Designing a Minibinder for a GreA-Family Transcription Elongation Factor

A surface that mixes acidic and nonpolar side chains poses a double problem: a binder must cover the nonpolar groups without stranding the charged ones away from water. The target here, a GreA-family transcription elongation factor from Oxalobacteraceae, presents such a surface, built from helices and loops that also expose backbone groups for hydrogen bonding. The 76-residue binder meets it with two helices. All the structures and binding effects described, however plausible, are computed predictions and have not been measured.

Target sequence: MKNERYLTQNDAATLSRIAEHLLRMGEVEINAGEQLIDIISTSIILPVDVQRKGYVTLYSTVSYSPVDTEEVRKLTIVCPQDANPQLALISALTPIGLALIGRKALTTVEVALPSKRVEKLKILDVTPLDSTMGELALS

Starting binder sequence: NIEEIEAKIQRYLKYQKRILRKIYRFIRKLKEAEDEEDAKFAKENIEFLIELFKLLMKFFRKFLKKVREYLEAKLQ

Predicted structure:
Amino acid sequence: MKNERYLTQNDAATLSRIAEHLLRMGEVEINAGEQLIDIISTSIILPVDVQRKGYVTLYSTVSYSPVDTEEVRKLTIVCPQDANPQLALISALTPIGLALIGRKALTTVEVALPSKRVEKLKILDVTPLDSTMGELALS
Amino acid sequence: NIEEIEAKIQRYLKYQKRILRKIYRFIRKLKEAEDEEDAKFAKENIEFLIELFKLLMKFFRKFLKKVREYLEAKLQ
């Protein structure tokens, strides 16, 4: 099976709404809204009655490492309005957020870096935070 | 410019083709479903893809309107 993305219904709805907003603002050139459409259109929606550990969802905490390294890094993927890099709350619209969203633990993903380089990352673990909306996850 | 317009048309065609192929795939899965869970899974994905296609078409129409305005400005 190819390395597909899997989204919860809530995440698919949220990402689609963000994409719609960005597309409304867009010009002829490619923008983040089209990037989001590209990602969402490759995704499969998880069944409502199935919670699947190990999928990168909005407000989940992702542990990962660059391929061929022992360095472990952590971040939490959030909606753009909640981003705070000092707290490792990373917007889903950043290159790493776009690379990770919907991916499964123990898979390798590619991230486009600012210098046009591509970095391969191995997702080690994903911790869902199902109460993030009702509680402060990192305060 | 014309190159950017062409590139955007090609990207939207790619997105449209992908969405329609996935709808077709899930329709086949729905026809072949042997239990209610498999049928529900297929139906949920079809509904999502239809809504996504409608969103894409909405903005593609807006883009084509802008292309027409651009071409009218260049007819001189």

In the starting model, binder helix 1 runs past target Val28, Glu34, Asp38 and Ser41. Helix 2 stretches from target Pro47 and Ile45 across Ile40 to Glu20 and Leu23. Every change below is made in the binder, on the best design so far.

1. Arginine in place of Lys22, together with glutamine in place of Phe59, appears beneficial to predicted binding. On helix 1, Lys22 hydrogen-bonds to the backbone of target Ser41, Thr42 and Ser43; arginine keeps the bonds to the serines and lies against Thr42. On helix 2, Phe59 covers target Glu20, Leu23 and Arg24, whereas glutamine touches only Leu23. A polar amide may suit these charged surroundings better than a ring, although neither change is tested alone. Both are carried forward.

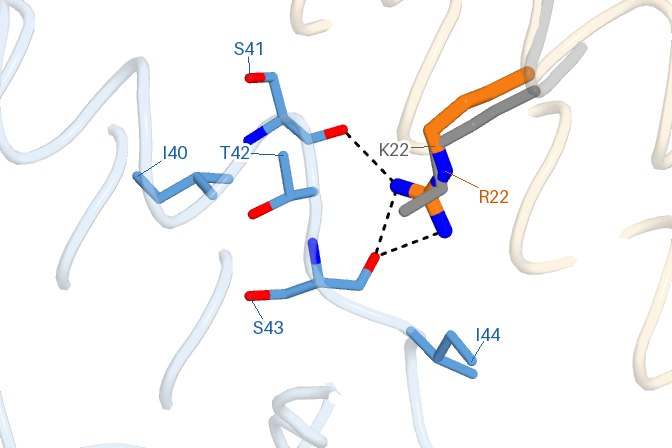
Arginine in place of binder Lys22 beside target Ser41, Thr42 and Ser43, with the old side chain in gray, the new one in orange and target residues in blue. The close-ups each come from a single predicted structure, whose polar contacts are dashed; the description keeps to bonds found in a majority of the models.

2. Relative to the best design so far, leucine in place of Phe41 and isoleucine in place of Phe60 make a poorer predicted binder. Phe41, on helix 2, spans target Ile44 and Pro47, but leucine reaches only the proline. Position 60 has no lasting contact with either side chain. Reduced coverage of the nonpolar loop is a reasonable explanation, though an effect within the binder is possible.

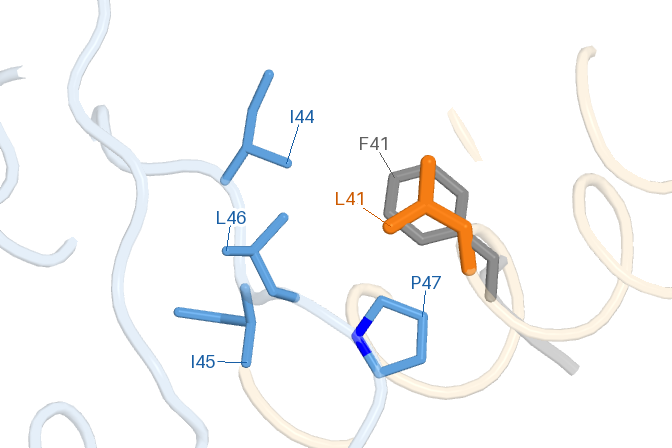
Leucine in place of binder Phe41, near target Ile44 and Pro47.

3. With glutamate in place of Lys40 and tryptophan in place of Phe48, modelled binding is weaker than for the best design so far. Tryptophan meets the same target residues as phenylalanine (Ala12, Ile40 and Ile45), and neither side chain at binder position 40 holds a steady contact. The contacts leave this loss unexplained.

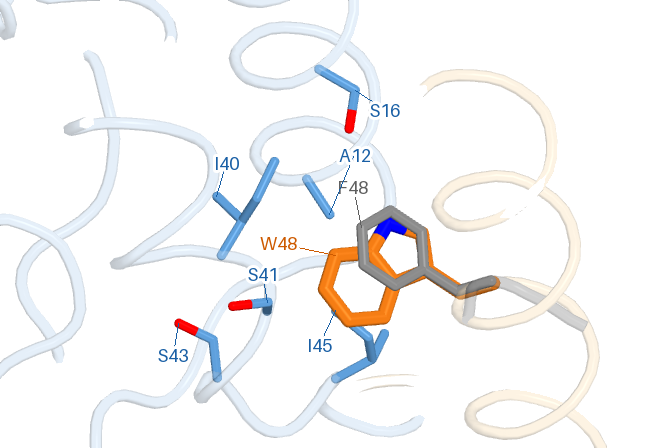
Tryptophan in place of binder Phe48, near target Ala12, Ile40 and Ile45.

4. For the variant with glutamate in place of Asn45 and valine in place of Leu52, the computed result is a large loss of binding. In the middle of helix 2, Asn45 hydrogen-bonds to the backbone of target Ile45, and Leu52 rests on target Ile40 and Ser41. The variant cannot be placed reliably on the target, so its contacts are unknown. Glutamate has no side-chain hydrogen-bond donor and valine has a shorter reach, and either could matter.

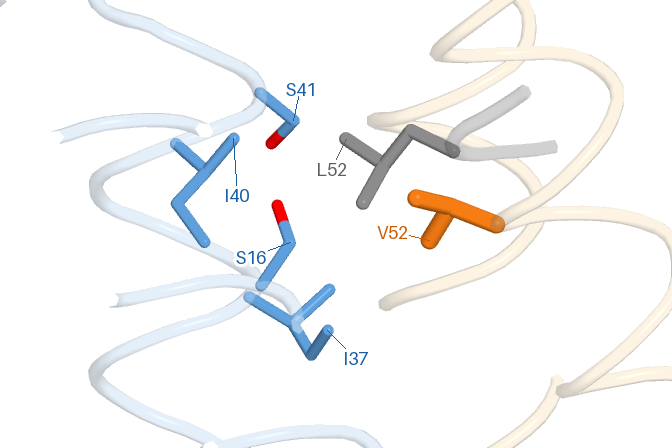
Valine in place of binder Leu52, with target Ile37, Ile40 and Ser41.

5. Arginine in place of Asn45 with methionine in place of Leu55 is predicted to reduce affinity sharply. The changes replace the short amide at target Ile45 and the leucine lying against target Ser16 and Glu20. Again no dependable bound arrangement emerges. The change at position 45 common to this variant and the previous one suggests, without proving, that long charged side chains fit poorly there.

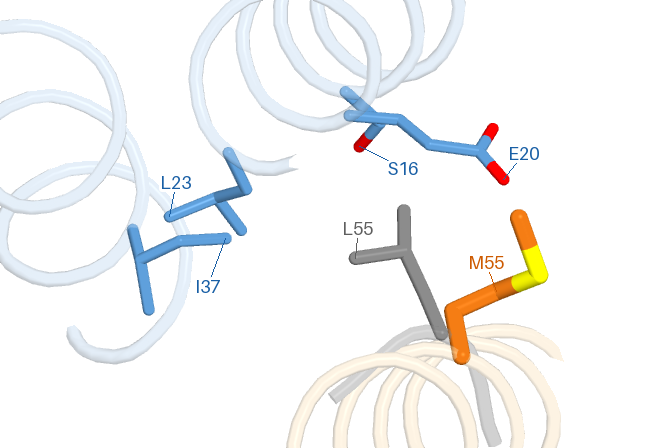
Methionine in place of binder Leu55 near target Ser16 and Glu20, with the variant superimposed on the earlier design's pose.

6. Glutamine in place of Arg18 and methionine in place of Leu52 likely give a much poorer binder. Arg18, on helix 1, forms a salt bridge with target Asp38, hydrogen-bonds to its backbone and to Ser41, and leans on Ser41 and Thr42. Glutamine still bonds to Asp38 and Ser41 but lacks the charge. Methionine keeps target Ile40 while trading Ser41 for Ile37. A new salt bridge from binder Lys14 to target Asp38 evidently does not compensate.

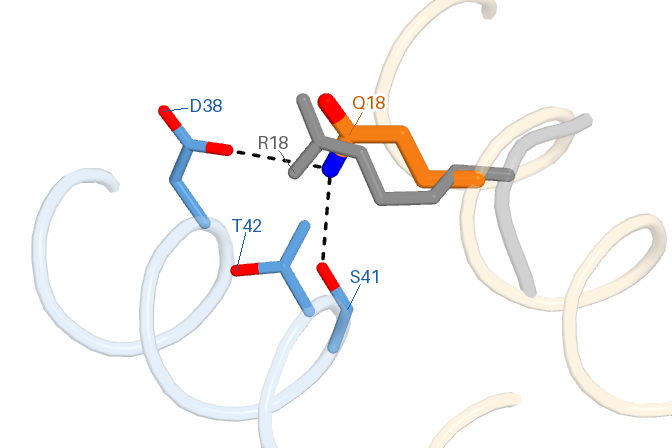
Glutamine in place of binder Arg18, facing target Asp38, Ser41 and Thr42.

7. Tyrosine in place of Arg11, together with valine in place of Phe41, appears strongly detrimental to predicted binding. Arg11, on helix 1, bonds to the backbone of target Val28, lies along Ile30 and pairs with Glu34; tyrosine merely rests against Glu34. Binder Lys8 takes up that salt bridge but leaves target Glu27 and Val28. Valine, like leucine earlier, misses target Ile44. The size of the loss may reflect damage at both ends of the interface.

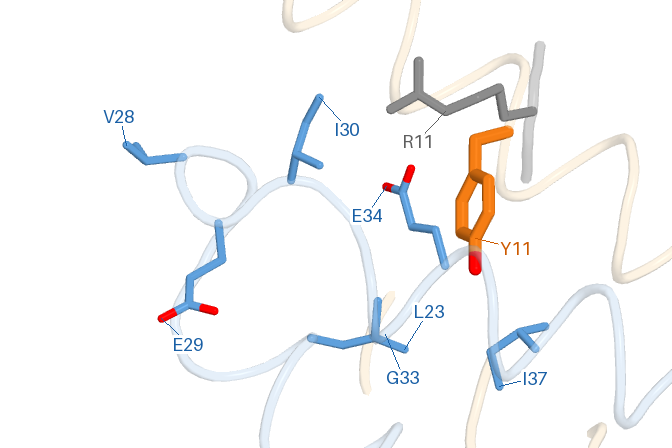
Tyrosine in place of binder Arg11, among target Val28, Ile30 and Glu34.

8. Relative to the best design so far, serine in place of Glu4 and threonine in place of Glu44 make a better predicted binder. Serine keeps the contact with target Val28 while removing a negative charge near target Glu29. Threonine gives up a hydrogen bond to target Gln9 but nestles against Gln9, Ile45 and Pro47. Nearby, binder Lys40 now touches target Pro47 and forms a salt bridge with Asp49. Less repulsion and closer packing probably contribute, in unknown shares. Both changes are carried forward.

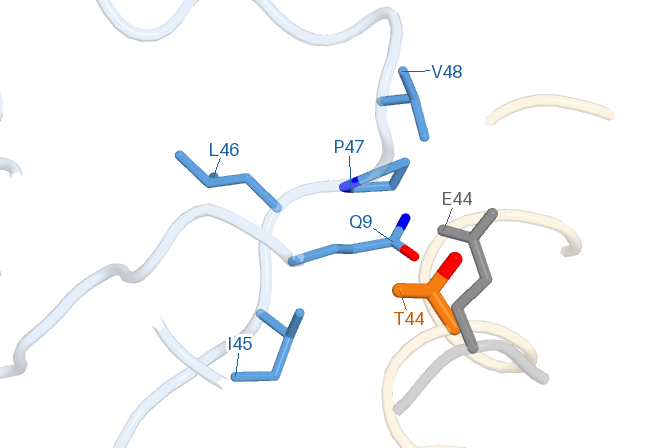
Threonine in place of binder Glu44, beside target Gln9, Ile45 and Pro47.

9. With tyrosine in place of Lys8 and leucine in place of Tyr15, predicted binding is weaker than for the best design so far. The new tyrosine touches target Val28 but loses the lysine's hydrogen bond to the Glu27 backbone. Tyr15 bonds to target Glu34 and covers Glu34, Ile37 and Asp38, of which leucine retains only Ile37. Helix 1 thus gives up polar links to an acidic surface, a plausible cause of the loss.

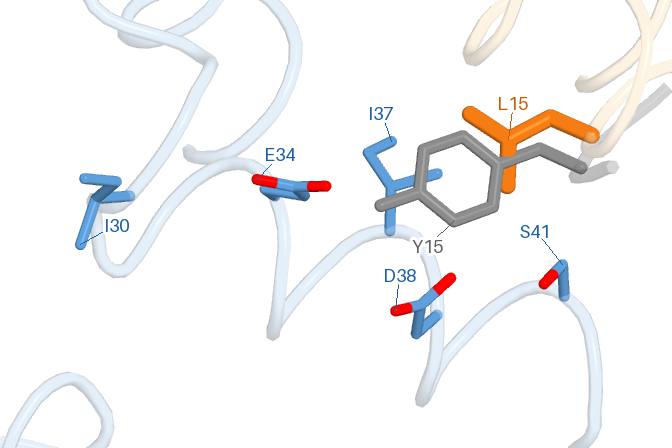
Leucine in place of binder Tyr15, near target Glu34, Ile37 and Asp38.

10. For the variant with asparagine in place of Leu52 and tryptophan in place of Gln59, the computed result is a large loss of binding. Asparagine only grazes target Ser16, Ile37, Ile40 and Ser41, where leucine sits firmly on the last two. Tryptophan keeps target Leu23 and adds Arg24. Valine, methionine and asparagine at position 52 all accompany large losses, suggesting that leucine's shape matters as well as its nonpolar character.

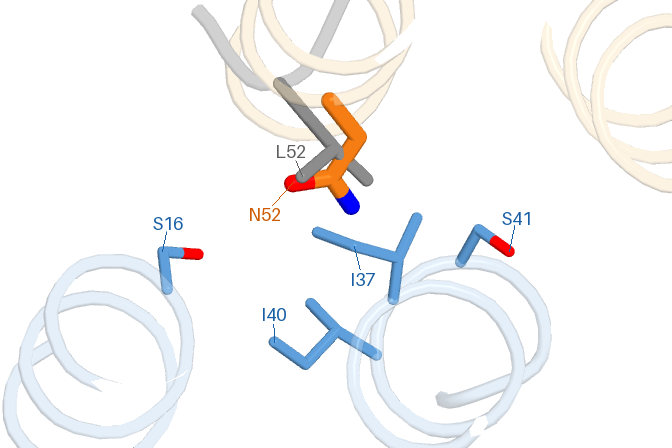
Asparagine in place of binder Leu52, with target Ser16, Ile37, Ile40 and Ser41.

11. Lysine in place of Tyr15 with serine in place of Phe48 is predicted to leave affinity about the same. Lysine lies against target Glu34 and Ile37 and, unlike tyrosine, forms salt bridges with Glu34 and Asp38. Serine retains target Ile45 but loses Ala12 and Ile40. Better charge pairing may offset poorer packing, or both positions may tolerate these changes. Neither is carried forward.

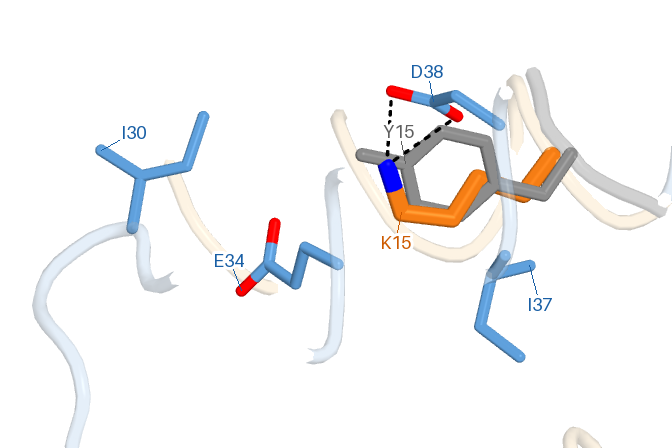
Lysine in place of binder Tyr15, facing target Glu34, Ile37 and Asp38.

12. Tryptophan in place of Arg22 and leucine in place of Thr44 likely give a poorer binder. Tryptophan just brushes target Ser41 and loses arginine's hydrogen bonds to the Ser41 and Ser43 backbone. Leucine touches the same residues as threonine, but binder Lys40 lets go of target Pro47 and Asp49. Lost polar contacts on either helix could account for the result.

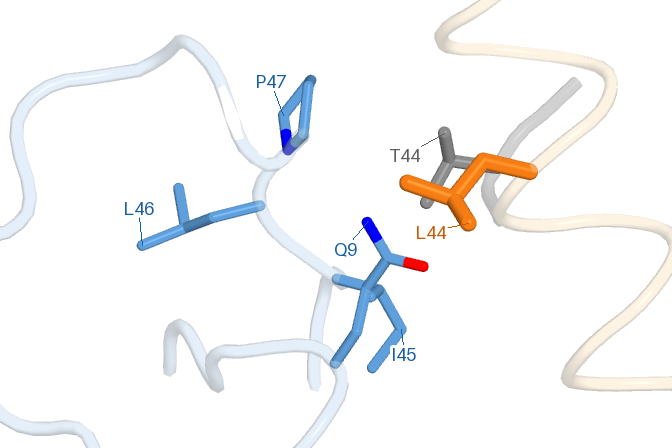
Leucine in place of binder Thr44, beside target Gln9, Ile45 and Pro47.

13. Glutamine in place of Ser4, together with isoleucine in place of Phe48, appears inconsequential for predicted binding. Glutamine, also uncharged, keeps the contact with target Val28. Isoleucine holds target Ala12 and Ile45 but not Ile40, while binder Phe41 and Leu52 gain contacts with target Leu46 and Ile37, respectively. As with serine, the result suggests that position 48 can do without a ring. The best design so far is unchanged.

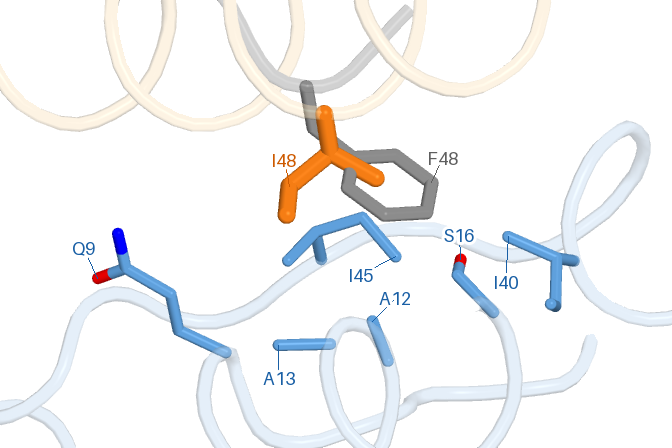
Isoleucine in place of binder Phe48, near target Ala12, Ile40 and Ile45.

14. Relative to the best design so far, tyrosine in place of Asn45 and arginine in place of Lys62 make a much poorer predicted binder. Tyrosine touches target Ile45 without bonding to its backbone. Arginine, toward the end of helix 2, presses against target Arg24, where lysine already brings like charges close. Both the missing bond and the repulsion are credible causes.

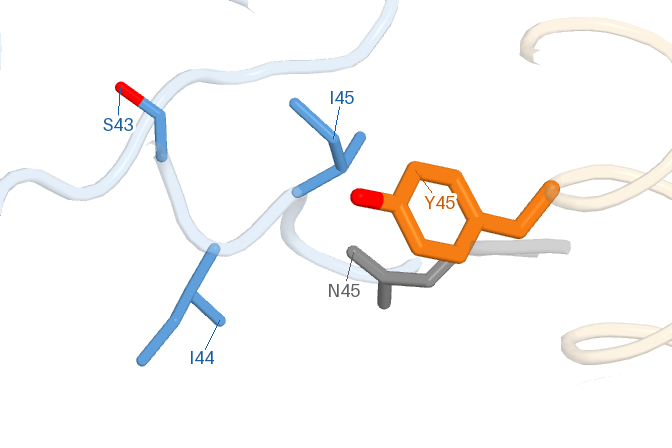
Tyrosine in place of binder Asn45, alongside target Ser43, Ile44 and Ile45.

15. With glycine in place of Arg18 and valine in place of Ile19, modelled binding is weaker than for the best design so far. Glycine abandons arginine's contacts with target Asp38, Ser41 and Thr42, and valine scarcely reaches the Ser41 on which isoleucine rests. Glycine also tends to destabilize helices. The contacts do not explain why this loss is milder than that of the Gln18 variant, whose accompanying change differs.

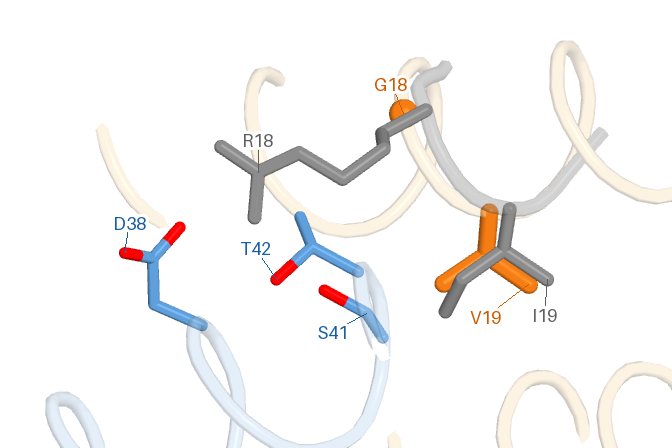
Glycine and valine in place of binder Arg18 and Ile19, opposite target Asp38, Ser41 and Thr42.

16. For the variant with arginine in place of Lys8 and glutamate in place of Arg18, the computed result is a large loss of binding. Arg8 leaves target Glu27 and Val28 for the Leu23 backbone and a salt bridge with Glu34, and binder Arg11 loses target Val28 and Ile30. Glu18 makes no lasting contact, as might be expected of an acid replacing the partner of target Asp38.

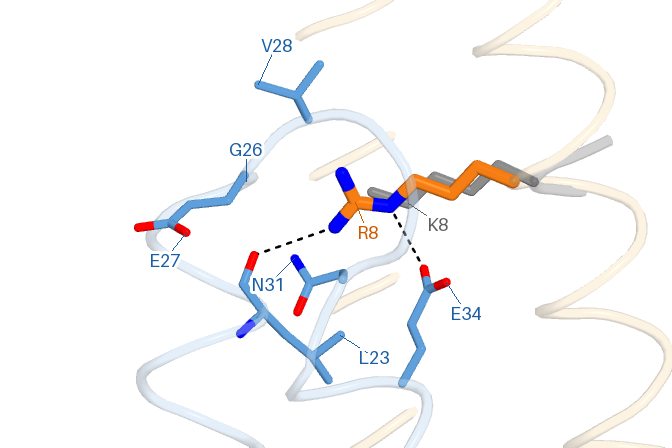
Arginine in place of binder Lys8, with target Leu23, Glu27, Val28 and Glu34.

17. Glutamine in place of Ile19 with arginine in place of Lys66 is predicted to reduce affinity. Glutamine loses isoleucine's contact with target Ser41, and neighboring binder Arg18 loses its bond to the target Asp38 backbone. Lys66 only skims target Arg24, and arginine has no steady contact at all. Together with the valine variant, this hints that Ile19 helps seat helix 1.

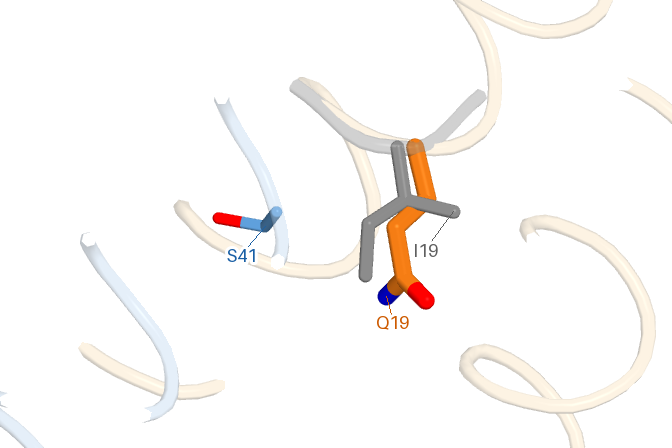
Glutamine in place of binder Ile19, opposite target Ser41.

18. Arginine in place of Lys8 and aspartate in place of Asn45 likely give a much poorer binder. Arg8 again moves from target Glu27 and Val28 to the Leu23 backbone, and binder Arg11 again loses its loop contacts. Aspartate keeps a hydrogen bond to the target Ile45 backbone and also touches Ile44, so a missing bond cannot explain every loss involving position 45. Placing a charge against nonpolar residues may be costly, but the rearrangement around Arg8 could equally be responsible.

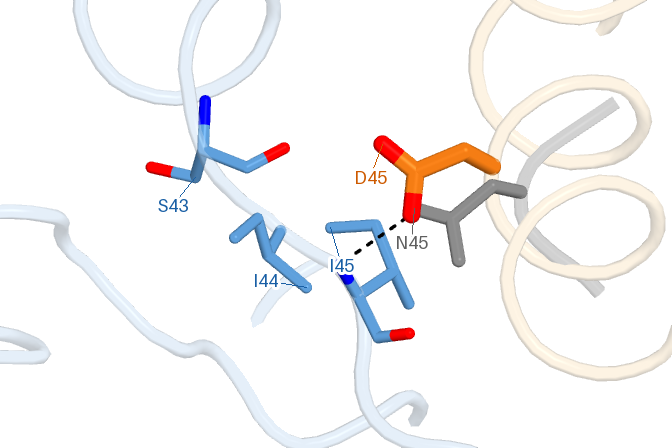
Aspartate in place of binder Asn45, alongside target Ser43, Ile44 and Ile45.

The best design overall is variant 8, which differs from the start by Ser4, Arg22, Thr44 and Gln59. It is predicted to bind better than the starting design, and its interface is modelled with confidence.

Final binder sequence: NIESIEAKIQRYLKYQKRILRRIYRFIRKLKEAEDEEDAKFAKTNIEFLIELFKLLMKQFRKFLKKVREYLEAKLQ

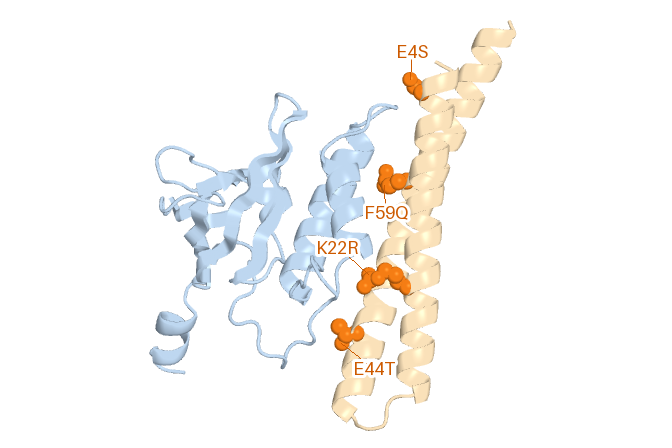
The whole final complex, with the target in pale blue, the binder in pale orange and the side chains that differ from the start as orange spheres.

What this target wants must be inferred from paired changes. On binder helix 1, the predictions favor positively charged hydrogen-bond donors: Lys8 at the target Glu27 backbone, Arg11 at Val28 and Glu34, Arg18 at Asp38 and Ser41, and Arg22 at the Ser41 and Ser43 backbone. Position 15 seems to accept tyrosine or lysine, both able to engage target Glu34. Isoleucine suits position 19, and an uncharged residue suits position 4, near target Glu29.

On helix 2, the predictions favor close fit: Phe41 across target Ile44 and Pro47, Thr44 beside Gln9 and Ile45, the small neutral amide of Asn45 at the Ile45 backbone, and Leu52 on Ile40 and Ser41. Lys40 offers a partner for target Asp49, glutamine serves at position 59, and position 48 appears to tolerate smaller side chains. The predictions argue against acids facing the target's acidic residues, aromatic rings in place of the basic side chains of helix 1, arginine at position 8, and smaller side chains at position 41. Above all they favor keeping Asn45 and Leu52, since every variant that alters either is computed to bind far more weakly.